Engineer: What surface does this minibinder cover? The target is a DUF5082 domain-containing protein from Lachnospiraceae.

Target sequence: MAKKNDRKEYNKLKKKKADNKKQQEQCQSEIDVLDEKIERLKAAYRKLDDAKEAIDDIKHNQRNMINSDLYQCMWTGSNAQECYDSCESGNLYTAYDGYVSNIDAAEDAINWEINTLKEKMNEKYGVLSGLVNAWDDLCTKIQNFFN

Starting binder: MEEKIEEAIEKAKEFLEKYEGKKLSEEEKEEAIKLADELIKAISSLPGGEKFKEYFEAEIEAMLLIKDGSKEILDLLKIAIDILKFLLRKKRNQ

Co-folded model of the target and the binder:
């Protein structure tokens, strides 16, 4: 009864400890994946934020060229309103304004996703803390088993 | 060169006509991304367009990470077509 049953219980504790170690490793792997996604999202945000500033510069340069085309169109006797509408209505400002608006939406979506991932990471750290506490208890039970 | 750009535009337009307002399968999202890459390459090859490549690629990366990007990739195709058509018209006038 004593020695044979004691060895069986000891081996069960060792198995629980090994299972806990695997669970800690999986939990840490999940944290690492979340952290990598957050860093990739932050990098994308920075590039999109730089893009908005660069697009404003491109827009101003293109506007100067469009204004020059408008003056040339008026020299040829074209209707000024038709020239103005063609330069603005079918072209650059609509496309660039749409792109800037799309960047704003993407930046907002990135910030919300980062927040969601941080919340998931905090939950995983809570689970990991519980696993570490259980590990410590198992180590103590094993260390004291034959006392 | 411009003939291949016009072909990329037409392929993207056909895709938009077929899928506008629809949720894309993963295979259809892959096709949309390939079309966007073709348009982005064309944009970056034209004067005034070279900075867009990096920015479009960052937007695609964000959309892939957020998981639900059917509307966003279709909107990106529309924006890319509009920018490309403008840059082509500007080049022909110079």
């Amino acid at each position: 009864m004593a020695k044979k049953n004691d060895r069986k219980e000891y081996n069960k504790l060792k198995k629980k400890k090994a299972d806990n170690k695997k669970q800690q490793e999986q939990c840490q792997s999940e944290i690492d994946v979340l952290d990598e996604k957050i860093e990739r999202l932050k990098a994308a945000y920075r590039k999109l934020d730089d893009a908005k500033e660069a697009i404003d510069d491109i827009k101003h340069n293109q506007r100067n060229m469009i204004n020059s085309d408008l003056y040339q169109c008026m020299w040829t006797g074209s209707n000024a309103q038709e020239c103005y509408d063609s330069c603005e209505s079918g072209n650059l400002y609509t496309a660039y304004d749409g792109y800037v608006s799309n960047i704003d939406a993407a930046e907002d979506a990135i910030n919300w996703e980062i927040n969601t991932l941080k919340e998931k990471m905090n939950e995983k750290y809570g689970v990991l803390s519980g696993l570490v506490n259980a590990w410590d208890d198992l180590c103590t039970k094993i260390q004291n088993f034959f006392n | 060169m411009e003939e291949k750009i016009e072909e990329a535009i037409e392929k993207a337009k056909e895709f938009l006509e077929k899928y506008e307002g629809k949720k894309l399968s993963e295979e259809e999202k892959e096709e949309a991304i390939k079309l966007a890459d073709e348009l982005i390459k064309a944009i970056s090859s034209l004067p005034g367009g070279e900075k867009f490549k990096e920015y479009f690629e960052a937007e695609i990366e964000a959309m892939l990470l957020i998981k639900d990007g059917s509307k966003e990739i279709l909107d990106l195709l529309k924006i890319a077509i509009d920018i490309l058509k403008f840059l082509l018209r500007k080049k022909r006038n110079q």

Analyst: It covers a helical face where the target's L41, I55, Y96, Y99 and I110 offer hydrophobic surface, alongside charged R40 and K47. The binder mainly uses its third and fourth helices. All structures and outcomes here are computed, not measured.

Engineer: Each design builds on the best so far, the parent sequence. Is L65→Y + F86→I a gain, a loss or neutral for binding?

Analyst: A predicted loss. Binder L65 in helix 3 rests against target R40 and L41, and F86 in helix 4 against Q62 and L92. The variant has no reliable pose, and neither substitution can be blamed alone.

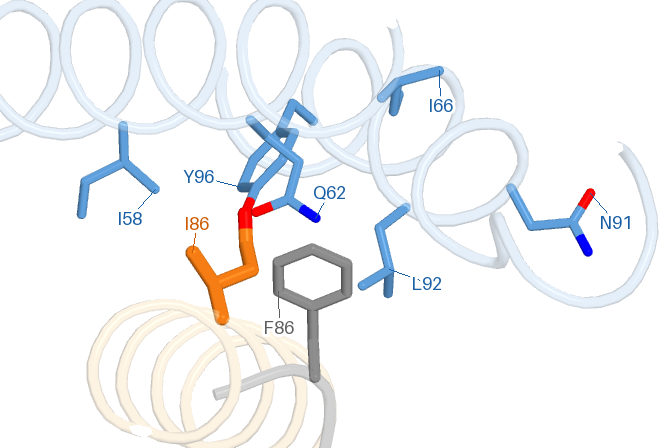
F86→I near target Q62 and L92, with the old side chain gray, the new one orange and the target blue. In every panel, a dashed line is a polar contact in that particular model; a bond that most other predictions lack is treated as absent in the text.

Engineer: Would you expect A62→P to destabilise the complex?

Analyst: Yes, it likely does. Binder A62 sits against target I110, while the proline design cannot be placed with confidence. Proline lacks a backbone amide hydrogen and may distort helix 3.

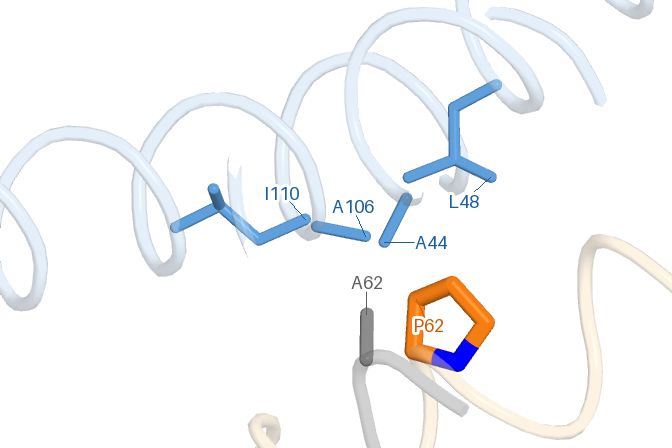
A62→P near target A44, L48 and I110.

Engineer: Does K51→Q weaken or strengthen binding?

Analyst: It greatly strengthens predicted binding and is kept. In helix 3, K51 has no steady partner, whereas Q51 meets target I58. A neutral side chain may suit that hydrophobic neighbour better. Binder I66 also reaches target E113, L76 reaches Y99, and the E72 backbone hydrogen-bonds to N102.

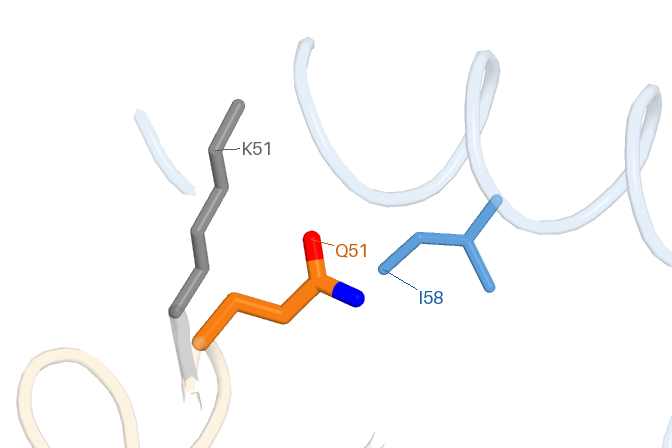
K51→Q beside target I58.

Engineer: Does I66→R + F86→Y help or hurt?

Analyst: It is predicted to hurt badly. The binder's loop residue I66 lies against target A109 and E113, and F86 against Q62, M65 and L92. Both replacements add polarity, which may be unwelcome, but no dependable pose shows the cause.

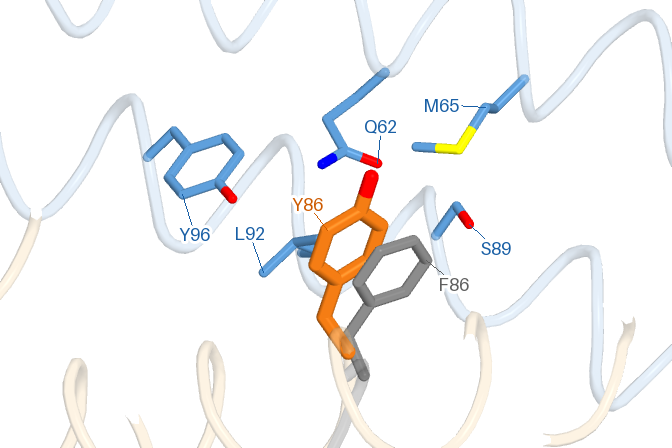
F86→Y, overlaid on the earlier design's pose, near target Q62, M65 and L92.

Engineer: Where does L65→I + K67→E land relative to the parent sequence?

Analyst: Above it in the predictions, so both carry forward. Binder I65 keeps target R40 and L41 and adds K37. Loop position 67 only grazes target E113, before and after. Binder F52 gains contact with target Y99 as L76 loses it. Broader packing by isoleucine may help, though the credit belongs to the pair.

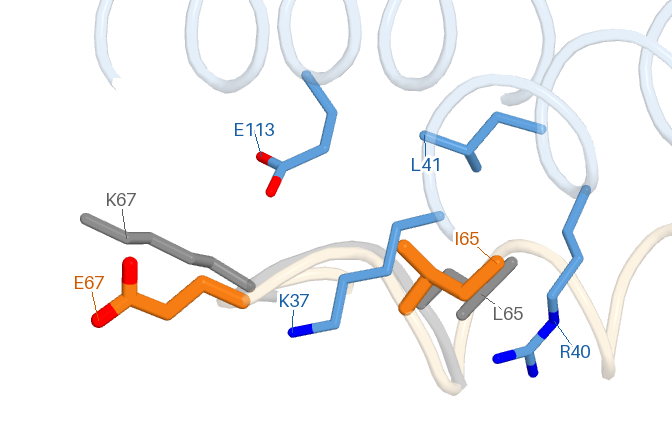
L65→I + K67→E with target K37, R40, L41 and E113.

Engineer: How would you label E59→S: gain, loss or neutral?

Analyst: A large predicted loss. In helix 3, E59 hydrogen-bonds to target N102 and touches A106. Serine merely brushes target L48, probably being too short to replace it. Binder Y55 shifts partners, and F56 loses target Y99.

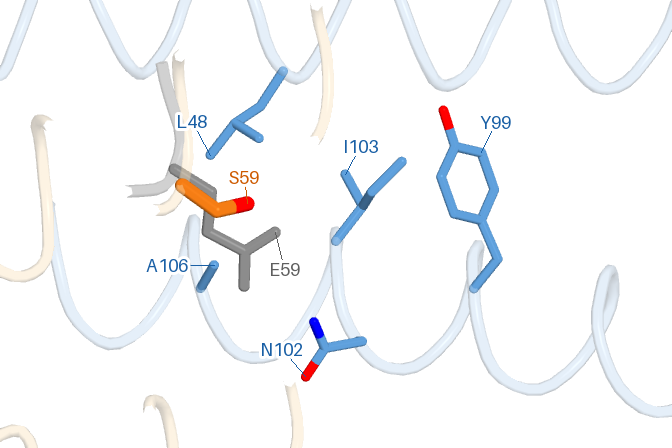
E59→S among target L48, N102 and A106.

Engineer: Is I83→F likely to destabilise the complex?

Analyst: No, the complex is predicted to be more stable, and F83 joins the parent sequence. In helix 4, I83 hardly reaches target Y96 and Y99, while the larger aromatic ring packs against both. Binder E59 and E72 lose their hydrogen bonds to target N102, so those bonds appear dispensable here.

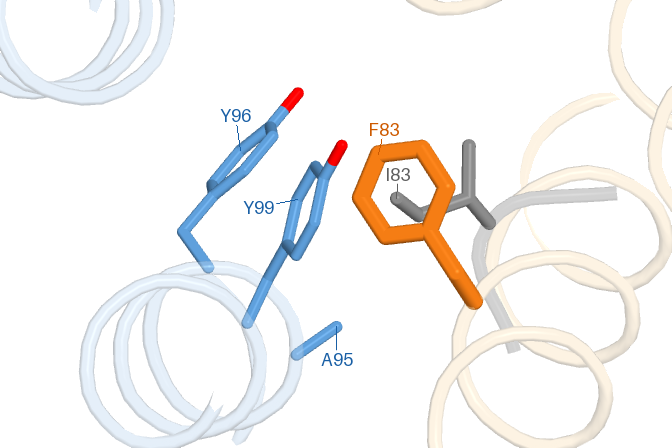
I83→F beside target A95, Y96 and Y99.

Engineer: Is binding weaker or stronger with I66→L?

Analyst: Neither; predicted binding is steady, and I66 stays. Leucine keeps target A109 and E113 but loses I110, while binder M63 gains target A106. The loop seems to tolerate a similar hydrophobic side chain.

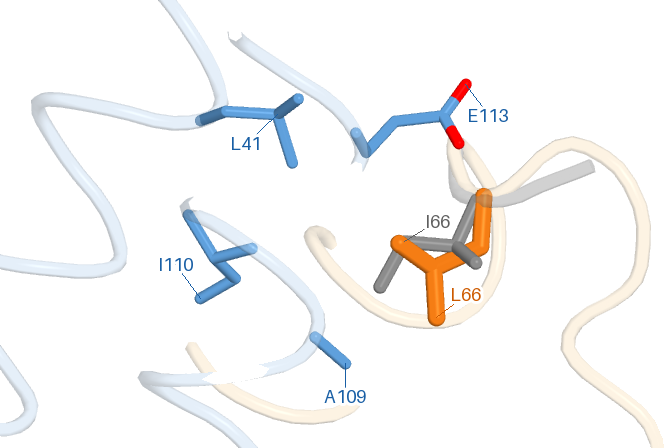
I66→L near target A109, I110 and E113.

Engineer: Does Y55→H help or hurt?

Analyst: It hurts predicted binding severely. Binder Y55 in helix 3 spans target D50, A51 and A54. Histidine keeps only A51 and adds a hydrogen bond to the backbone of target K47, apparently poor compensation for the larger ring. Binder I79 also loses target G98, and F83 loses Y99.

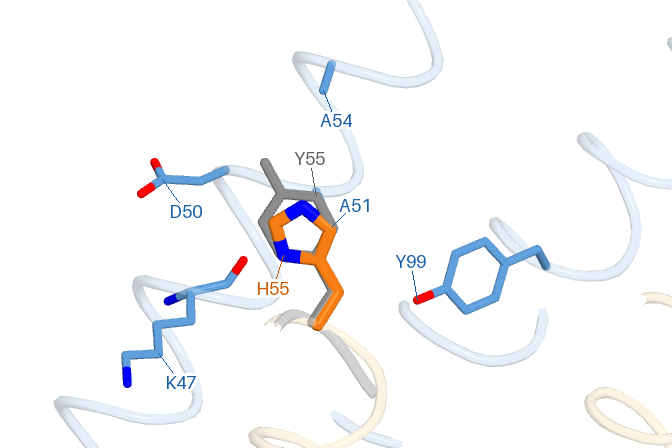
Y55→H with target K47, D50, A51 and A54.

Engineer: Where does A62→V + I66→D fall against the parent sequence?

Analyst: Far below it in the predictions, with no trustworthy pose. Both original binder residues touch target I110. Valine may crowd that spot, and aspartate may clash in charge with target E113, but their effects cannot be separated.

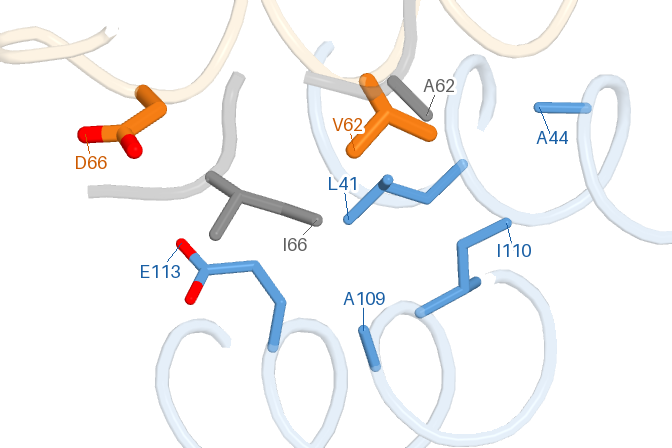
A62→V + I66→D near target A109, I110 and E113.

Engineer: Gain, loss or neutral for F56→Y?

Analyst: A large computed loss. Binder F56 in helix 3 leans on target Y99, whereas tyrosine finds no lasting contact. Binder F52 loses target I55, and E54 loses its salt bridge to K47. The added hydroxyl may fit poorly among these rings.

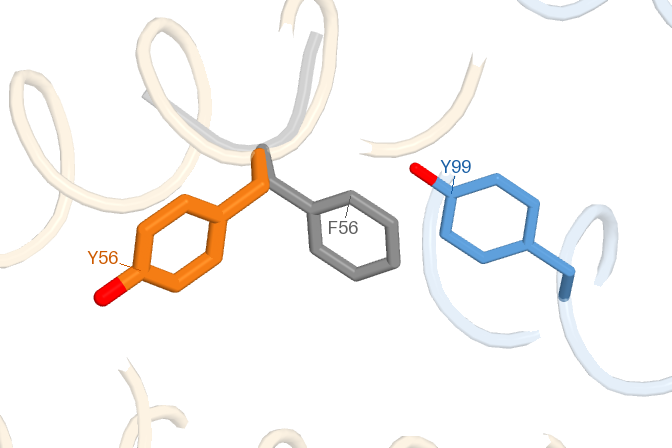
F56→Y beside target Y99.

Engineer: Would A58→L destabilise the complex?

Analyst: Yes, that is the prediction. Binder A58 in helix 3 nestles against target A44 and K47, and leucine trades A44 for L48. Binder Y55 leaves target D50 and A54, and the E54 salt bridge breaks, suggesting that the extra bulk shifts the helix.

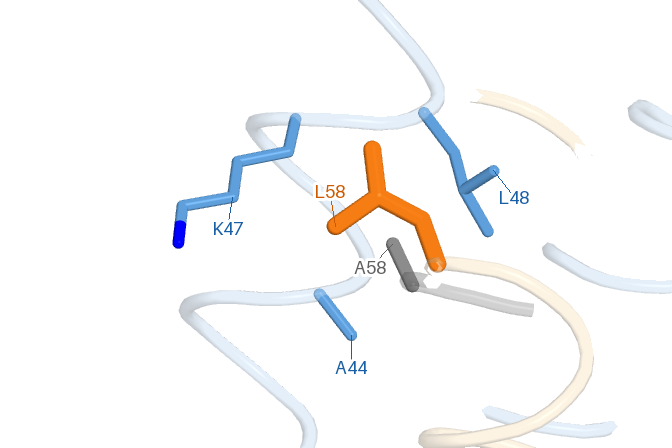
A58→L with target A44, K47 and L48.

Engineer: Does E67→S + F86→L weaken or strengthen binding?

Analyst: It weakens modelled binding. Serine removes a like-charge encounter with target E113, but also a salt bridge to K120. Binder F86 now sits on target A95 and Y96, while leucine meets N91 and L92. Either change could be responsible.

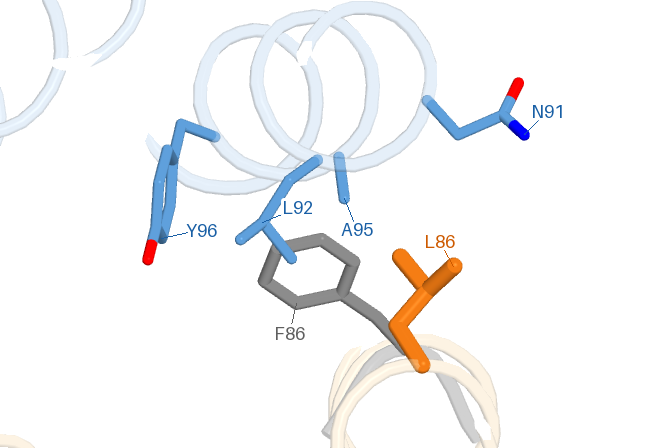
F86→L near target N91, L92, A95 and Y96.

Engineer: Does F52→P + Y55→A help or hurt?

Analyst: It is expected to hurt greatly. Binder P52 retains target Y99 and adds a backbone hydrogen bond to it, but loses I55. Binder A55 touches target Y99 instead of D50, A51 and A54. Removing two rings probably costs packing, and proline may also strain helix 3.

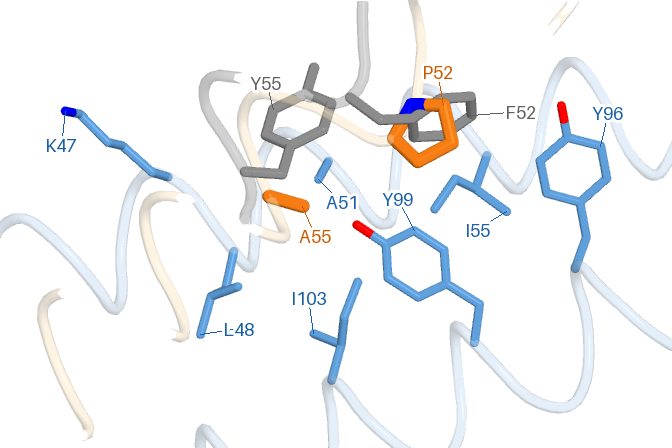
F52→P + Y55→A among target A51, I55 and Y99.

Engineer: Where does F52→S + A62→K land?

Analyst: Far below the parent sequence, as predicted, and its placement is uncertain. Serine removes the ring that meets target I55 and Y99, while lysine puts a long, charged chain where alanine meets target I110. Both are plausible causes.

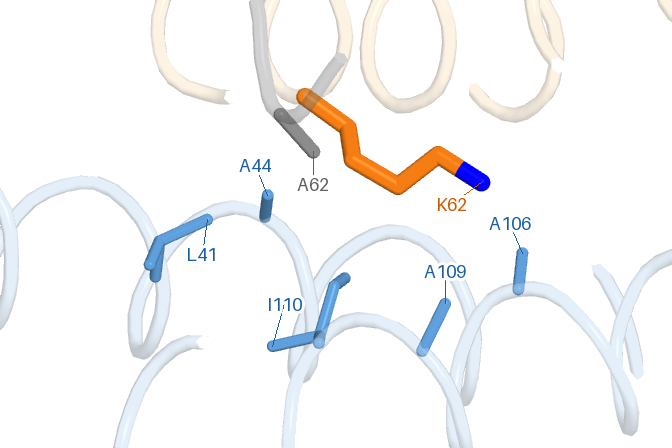
A62→K near target L41, A44 and I110.

Engineer: Is D75→E a gain, a loss or neutral?

Analyst: Neutral in the predictions, so D75 stays. Either acid at this helix 4 position only skims target N102, so the extra length seems to matter little.

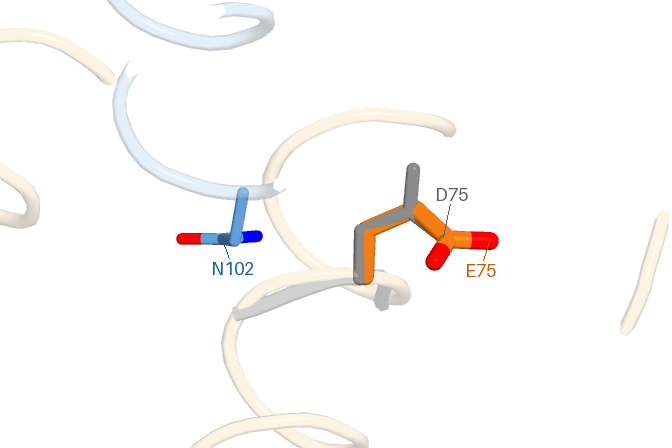
D75→E beside target N102.

Engineer: Which design is best overall?

Analyst: The one carrying K51→Q + L65→I + K67→E + I83→F. It is predicted to bind far better than the start, with a confidently modelled interface.

Final binder: MEEKIEEAIEKAKEFLEKYEGKKLSEEEKEEAIKLADELIKAISSLPGGEQFKEYFEAEIEAMLIIEDGSKEILDLLKIAIDFLKFLLRKKRNQ

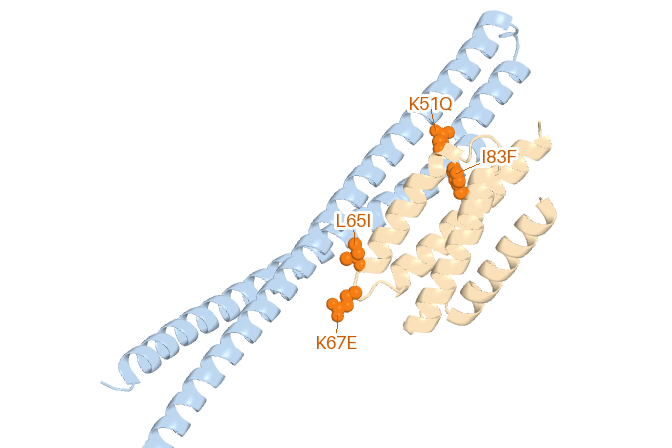
The final complex, with the target pale blue, the binder pale orange and side chains that differ from the start as orange spheres.

Engineer: What does this target want from a binder?

Analyst: The predictions favor phenylalanines at binder positions 52, 56, 83 and 86 around target Y96 and Y99, tyrosine at 55 across target A51 and A54, and glutamine over lysine at 51. They favor small alanines at binder 58 and 62, and aliphatic chains at 65 and 66 against target L41 and A109. Glutamate is preferred to serine at binder 59, while E54, E61 and E67 pair with target K47, R40 and K120.

They disfavor proline in helix 3, bulk at 58, histidine at 55 and an added hydroxyl at 56. Larger residues at 62, charge at 66 and replacements of F52 or F86 also look risky, though that evidence comes from paired substitutions.